Minibinder design against threonylcarbamoyl-AMP synthase from Chromatiales

The starting design is a helical minibinder of 68 residues that rests its second and third helices against the target, threonylcarbamoyl-AMP synthase from Chromatiales. All complexes described here are computer models, and the binding outcomes are predictions drawn from them rather than measurements.

Target sequence: MHNTPFRLRQTGQILSQGGVIAYPTEAVFGLGCDPLDAIAVERILTLKQRDWRKGLILLAANLEQLHPWISLSPEELAKISAHWPGPATWVVPASQNTPDWITGGRDEVAVRVTAHPVAAAIAQAAHTAIVSTSANPAQRPPARSVLAVRRYFDDQLDGILTGPVDTQAQPTPIRHWRTGDWLRR

Starting design: MIDFSNMTERELEAFYREVKDEMSEEALAALPNYLFSKLFETRDPEVRRIARRLIRLIQRQRRRRARQ

Folding the sequences together gives this model.
């Protein structure tokens, strides 16, 4: 069955209360939480065995959800937003609202507006951009199914949303907003 | 820099209540960043527990101010 409006509202409540969820994105399942919730982010980093200094991606349903986290003029944002909604991640200047546990202690943040209907619906229900990082522990392949998520994390998550991933796709490329440099192809 | 390792939960809550209304928005944003980094610099579970508690208290104050 697909995610109902009730289930999406429940997911938004889980996120607002510091919960950690798994959810489908274009290529893989991601782990997500409220980006302002440092303890939820700590949980994700512990589950992944990931160095917080690597930073995390913010995934949004629309450009308006990105505005609190980034520091670009509307004109600058328009140039990179031509690739959105879609599987393109840009590293952009962070706003003062974006904490170190998202930026990795730098003054820039990785962001994207997703075209994935489930991921977008979750961000809409949460009323904010959400954390996005691949659903896997260190040195393991990202989960591409709910079964793989459960094999990795068992009952350590507060929610798992179902939905398709494109098994032929790779995680989104990442580019720098000003230089165009590829940080990940 | 405040050494949190000797504070009980009651002392921590009292400290926070004493200073919360006087903290600037910049301080409320910066202190959680510092505390978060401490979670990954120490293996002492007591220091980590106190850091988490303080982060929660500060983030609650920030949300409260954003609603005013």
């Amino acid at each position: 069955m697909h995610n109902t409006p009730f289930r999406l509202r429940q997911t938004g409540q889980i996120l607002s209360q510091g919960g950690v969820i798994a959810y489908p994105t274009e290529a893989v399942f991601g782990l997500g939480c409220d980006p302002l919730d440092a303890i939820a982010v700590e949980r994700i980093l512990t589950l992944k065995q990931r160095d917080w200094r690597k930073g995390l991606i913010l995934l949004a349903a629309n450009l308006e959800q990105l505005h609190p986290w980034i520091s670009l003029s509307p004109e600058e944002l328009a140039k990179i937003s031509a690739h959105w909604p879609g599987p393109a991640t840009w590293v952009v200047p962070a706003s003062q609202n974006t904490p170190d546990w998202i930026t990795g202690g730098r003054d820039e943040v990785a962001v994207r507006v997703t075209a994935h209907p489930v991921a977008a619906a979750i961000a809409q229900a949460a009323h904010t951009a959400i954390v996005s990082t691949s659903a896997n522990p260190a040195q393991r392949p990202p989960a591409r199914s709910v079964l793989a998520v459960r094999r990795y994390f068992d009952d350590q998550l507060d929610g798992i949303l179902t939905g398709p991933v494109d098994t032929q796709a790779q995680p989104t490329p990442i580019r720098h907003w000003r230089t165009g440099d590829w940080l990940r192809r | 820099m405040i050494d949190f390792s000797n504070m009980t939960e009651r002392e921590l809550e009292a400290f926070y209540r004493e200073v919360k209304d006087e903290m600037s928005e910049e301080a409320l944003a910066a202190l959680p960043n510092y505390l978060f980094s401490k979670l990954f610099e120490t293996r002492d579970p007591e220091v980590r527990r106190i850091a988490r508690r303080l982060i929660r208290l500060i983030q609650r104050q920030r949300r409260r101010r954003a609603r005013q």

From binder helix 2, F36 lies against target A38, V41, E42, L45, W52 and W101, with binder P32, N33, S37, L39 and F40 touching the target around it. From helix 3, R48 and R52 form salt bridges with target E42, while I55, R56 and Q59 meet the stretch from target L36 to I39. Each trial places substitutions in the binder and is compared with the template, the best design up to that point.

Trial 1. R48N replaces a helix 3 arginine that forms a salt bridge with target E42. Predicted binding is about the same, and the template stays. The asparagine makes no steady contact, and binder I55 comes away from target A38. The bridge appears dispensable, perhaps because binder R52 also pairs with E42.

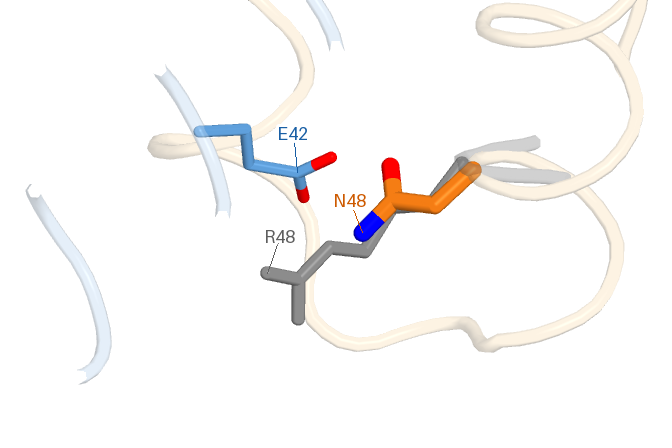
R48N beside target E42, with the old side chain in gray, the new one in orange and the target in blue. Here and below, any dashes link polar atoms that lie close in one sampled model; the text counts only contacts that most of the models share.

Trial 2. F36M changes the helix 2 ring that contacts target A38, V41, E42, L45, W52 and W101. Predicted binding is weaker, so F36 is retained. Methionine reaches A38, E42 and W101 but misses V41, L45 and W52, and neighboring contacts rearrange. Although hydrophobic, its narrow chain probably cannot cover this surface as a broad ring does.

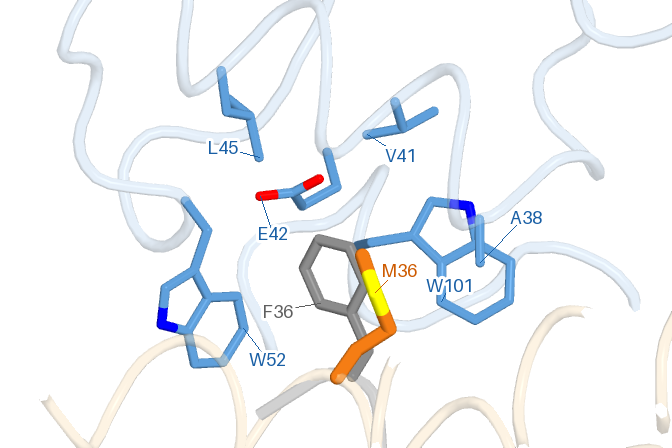
F36M among target A38, V41, E42, L45, W52 and W101.

Trial 3. R10G removes a helix 1 side chain that has no steady contact with the target. The prediction hardly changes, and the substitution is not kept. Glycine makes no contact either. Binder I55 again leaves target A38, which suggests that this contact matters little by itself.

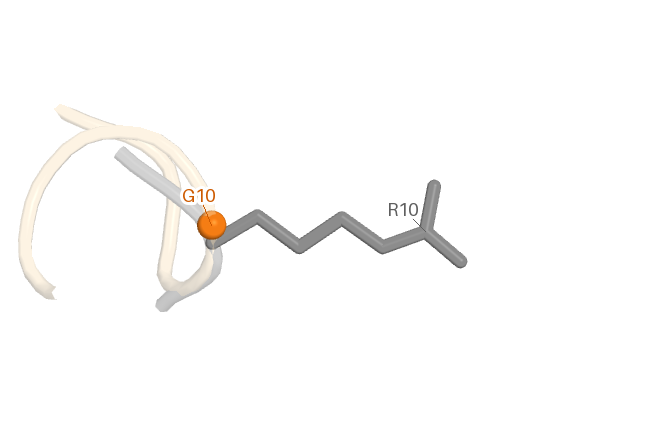
R10G, with no target residue near enough to be drawn.

Trial 4. F36N puts a small amide in place of the ring lying between target L45, W52, W101 and their neighbors. The result is a large predicted loss, and the template is unchanged. The complex can no longer be modeled with confidence. Asparagine is short and polar, so it likely leaves the hydrophobic patch uncovered while finding few hydrogen-bond partners there.

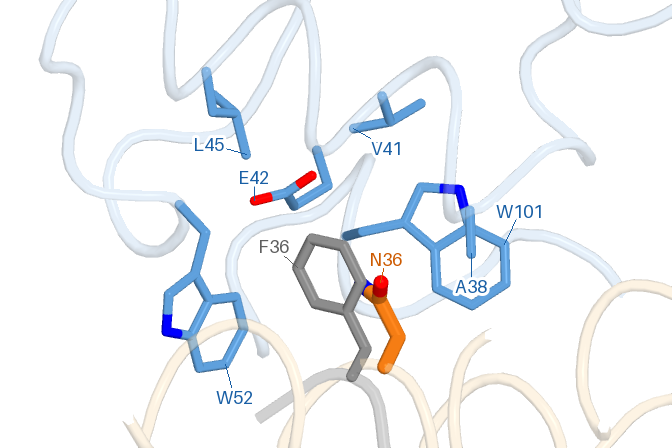
F36N with target A38, V41, E42, L45, W52 and W101.

Trial 5. R52S shortens a helix 3 arginine that leans on target I39 and pairs with target E42. This is predicted to destabilize the complex severely, so the arginine stays. Serine still touches I39, but the salt bridge is gone and the binder shifts. Binder L39 picks up target A38 and I39, while binder F40, R56 and Q59 lose their contacts with target W52, I39 and L36, respectively. The arginine's reach and charge seem to help hold the binder in position.

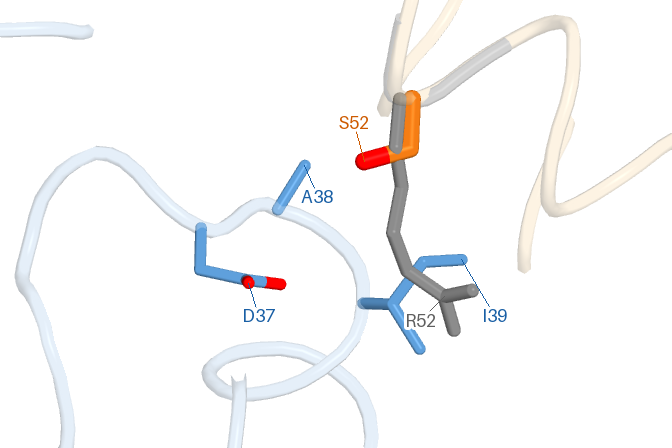
R52S near target D37, A38 and I39, with the template superposed on the variant.

Trial 6. R48E+R56N+Q59Y alters helix 3, where R48 pairs with target E42, R56 rests on target I39 and Q59 hydrogen-bonds to the backbone of target L36. Predicted binding is much weaker, and the set is dropped. No reliable binding arrangement emerges. A glutamate near E42 could repel it, a penalty the neutral asparagine of trial 1 would avoid, but the other substitutions may contribute as much.

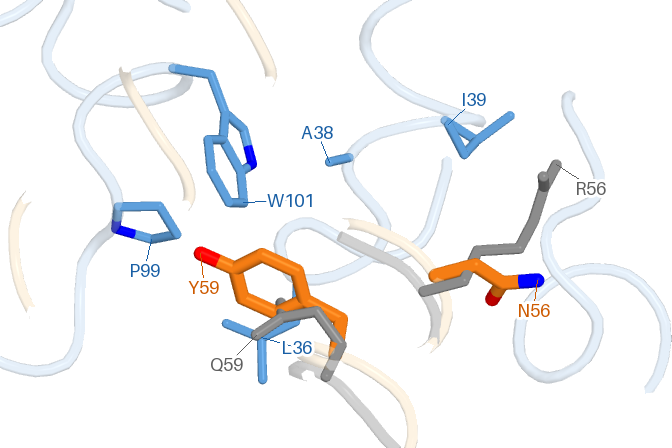
Q59Y and R56N with target L36, A38, I39, P99 and W101.

Trial 7. In N33I+R52K+I55M, the outgoing asparagine hydrogen-bonds to the backbone of target D100, the arginine contacts target I39 and E42, and the isoleucine touches target A38. The combination is expected to hurt considerably and is not carried forward. Binder I33 lies against target W52 and D100 without the hydrogen bond, K52 preserves both the packing and the salt bridge, and M55 only grazes A38. The missing hydrogen bond is a plausible cause, though it is not tested separately.

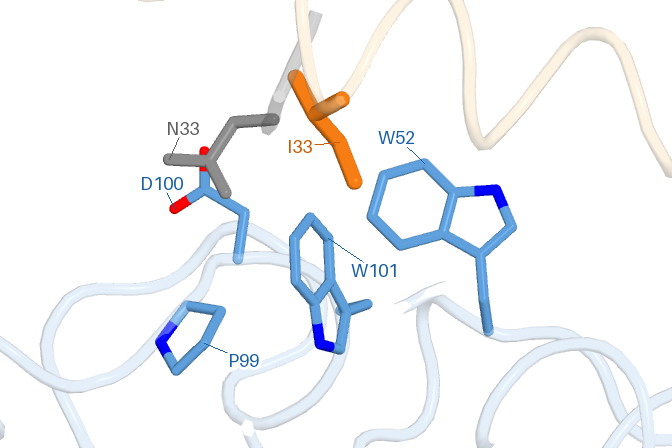
N33I beside target W52, P99, D100 and W101.

Trial 8. F36H+L39F+R48M changes the central ring, together with a leucine that packs against target E42 and an arginine that pairs with it. A large predicted loss follows, leaving the template as it is. The binder's placement becomes uncertain. Histidine is aromatic but smaller and more polar than phenylalanine, and may suit the patch poorly; the added bulk at binder position 39 is another candidate.

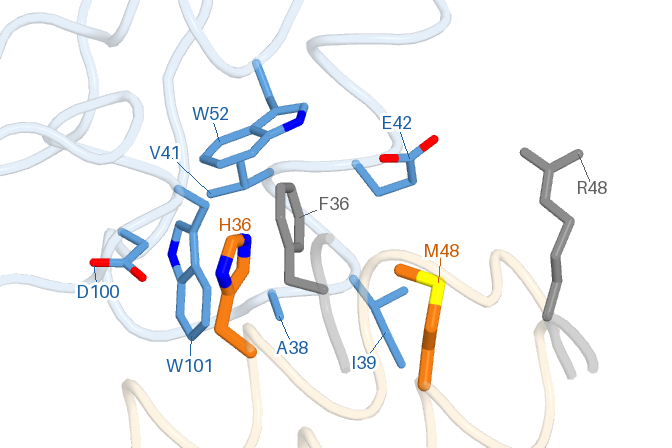
F36H and R48M with target A38, I39, V41, E42, W52, D100 and W101.

Trial 9. L39Y exchanges the helix 2 leucine lying against target E42 for tyrosine. Predicted binding is far weaker, so the leucine remains. With no trustworthy model of the complex, the reason is uncertain, but a long, rigid ring may fit badly beside E42.

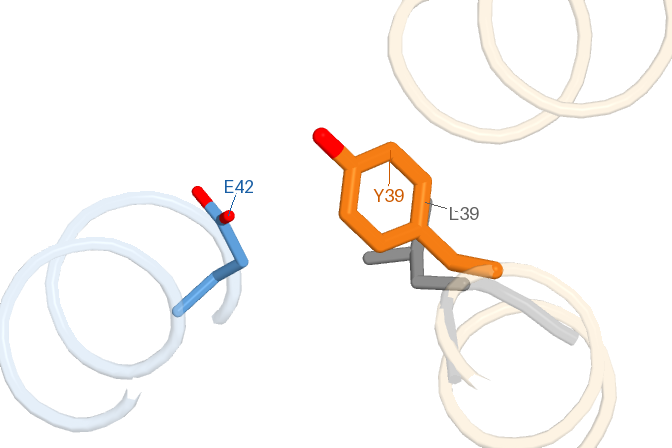
L39Y next to target E42.

Trial 10. F40M replaces the helix 2 phenylalanine that touches target E42, L45 and W52. It is predicted to stabilize the complex, and this variant becomes the template. Methionine touches the same residues, while binder F36 loses contact with target V41. The contacts alone do not explain the gain, though a flexible side chain may settle against L45 and W52 more easily.

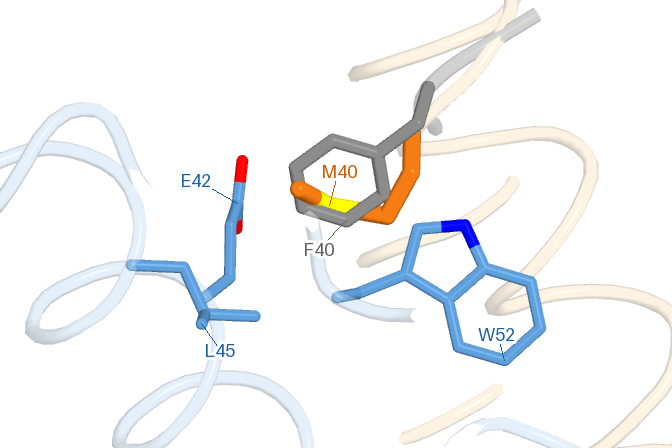
F40M against target E42, L45 and W52.

Trial 11. L39Y is now made alongside M40, again replacing the leucine that rests on target E42. Predicted binding is weaker than the new template's, and the substitution is discarded. The tyrosine finds no steady contact, and binder M40 loses target L45. The loss is smaller than in trial 9, but both results suggest that the ring disturbs local packing.

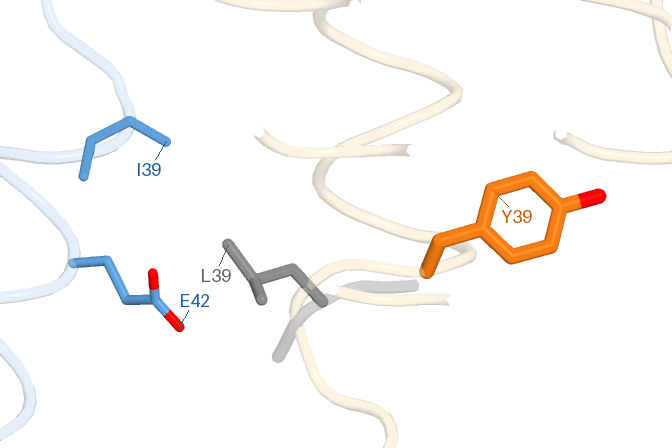
L39Y near target I39 and E42.

Trial 12. F36Y+M40K+Q59Y changes the two helix 2 residues that share target E42, L45 and W52, plus the glutamine bonded to the backbone of target L36. The set is predicted to destabilize the complex greatly and is not adopted. The model gives no dependable placement. Bringing a hydroxyl and a charge onto a hydrophobic surface could be costly, but Q59Y, also present in trial 6, cannot be excluded.

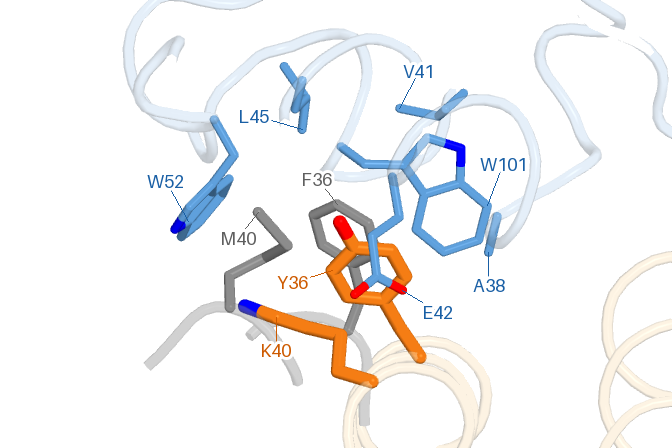
F36Y and M40K with target A38, V41, E42, L45, W52 and W101.

Trial 13. P32K+F36S+L39F replaces the proline on target W101, the central ring and the leucine on target E42. Predicted binding is much weaker, and the template holds. Where the binder would sit is unclear. Trials 2 and 4 make the loss of the ring a likely contributor, since serine offers very little hydrophobic surface, although the effects cannot be separated.

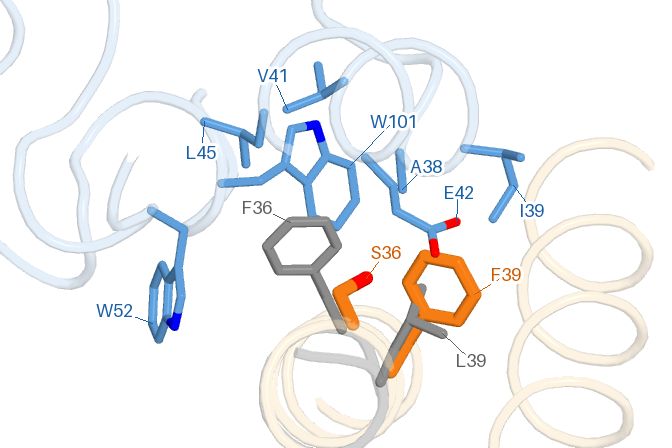
F36S and L39F with target A38, I39, V41, E42, L45, W52 and W101, the variant superposed on the template.

Trial 14. P32A+R48K+R63K changes the proline on target W101, an arginine paired with target E42, and a helix 3 arginine with no steady contact. Together they give a predicted gain and are all carried into the template. Binder A32 still touches W101, K48 gives up the salt bridge, and K63 hydrogen-bonds to the backbone of target S16. Binder F36 regains target V41, binder R52 adds packing against E42, and Q59 moves its backbone hydrogen bond from target L36 to A38. The new bond or a slightly better seating could account for the gain, but no single substitution can be credited.

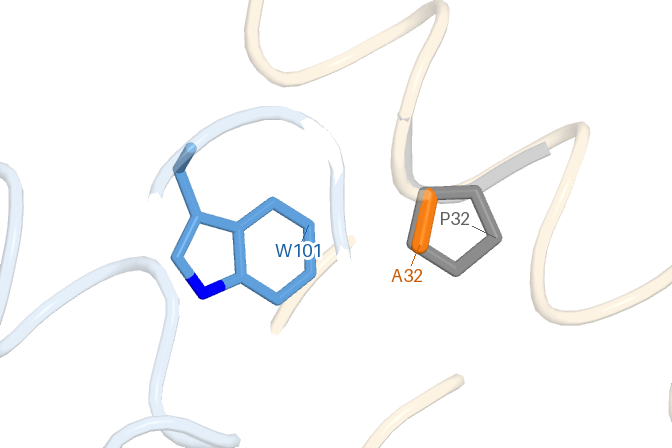
P32A against target W101.

Trial 15. F36M+R52N+I55L replaces the central ring, the arginine contacting target I39 and E42, and an isoleucine that now rests on target I39. This is expected to hurt badly, and none of it is kept. No convincing complex is modeled. The result agrees with trials 2 and 5, as both the ring and the salt bridge are removed; the role of I55L is unknown.

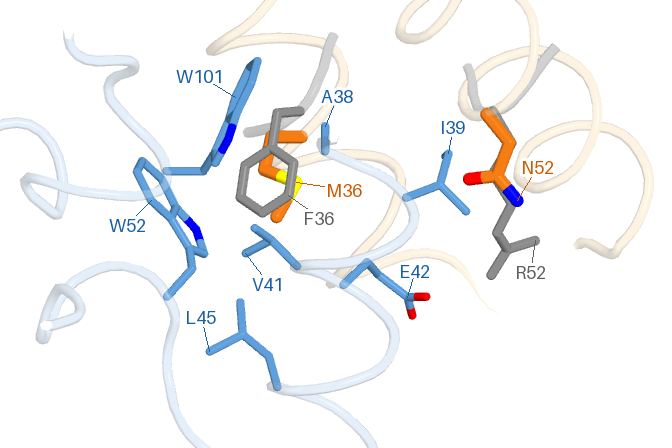
F36M and R52N with target A38, I39, V41, E42, L45, W52 and W101.

Trial 16. A51I enlarges a helix 3 residue that makes no steady target contact. Predicted binding is essentially unchanged, so alanine stays. Isoleucine does not engage the target either. Binder E41 loses a salt bridge with target R53 and binder R52 loses its packing on target E42, suggesting that neither contact is decisive.

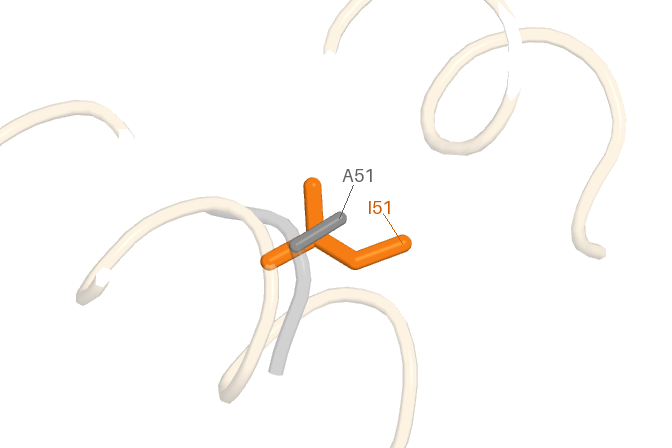
A51I, with no target residue within drawing range.

Trial 17. A32E+L39M+Q59H changes the alanine on target W101, the leucine on target E42, and the glutamine that touches target D37 and bonds to the backbone of target A38. The set is predicted to be about neutral and is not taken up. Binder E32 keeps W101, M39 touches target I39 and E42, and H59 packs against and hydrogen-bonds to target L36 and D37. Binder E41 also bonds to target W52. These additions may be offset by binder F36 losing target V41 and E42, and binder R52 losing its packing on E42.

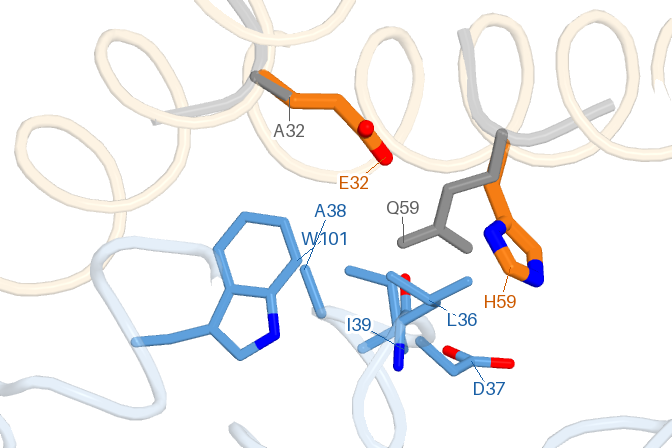
Q59H and A32E with target L36, D37, A38, I39 and W101.

The best design is the template from trial 14, carrying P32A+F40M+R48K+R63K. Its interface is modeled with confidence, and its predicted binding is far stronger than that of the starting design.

Final design: MIDFSNMTERELEAFYREVKDEMSEEALAALANYLFSKLMETRDPEVKRIARRLIRLIQRQRKRRARQ

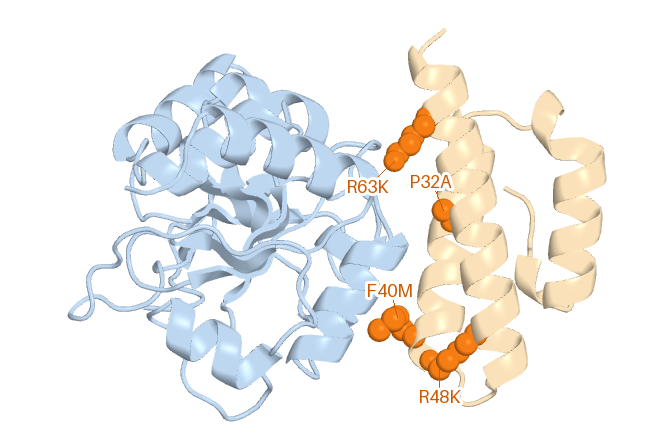
The final complex, with the target in pale blue, the binder in pale orange and the side chains that differ from the start as orange spheres.

On this target, the predictions favor a hydrophobic center on binder helix 2. Phenylalanine at position 36 covers the surface from target A38 and V41 to W52 and W101, and methionine at 40 is preferred to phenylalanine against target L45 and W52. Binder position 39 suits leucine, with methionine tolerated in one combination. On helix 3, arginine at 52 lies across target I39 and pairs with target E42, whereas the salt bridge from binder position 48 is optional.

Around that center, the favored design has alanine at 32 on target W101, and hydrogen bonds from binder N33, Q59 and K63 to the target backbone, though none of these is tested alone. The predictions argue against slimmer or polar side chains at binder position 36, tyrosine at 39 and a short, uncharged residue at 52. An acidic residue at 48 and a charge at 40 are also suspect, on the evidence of combined substitutions only.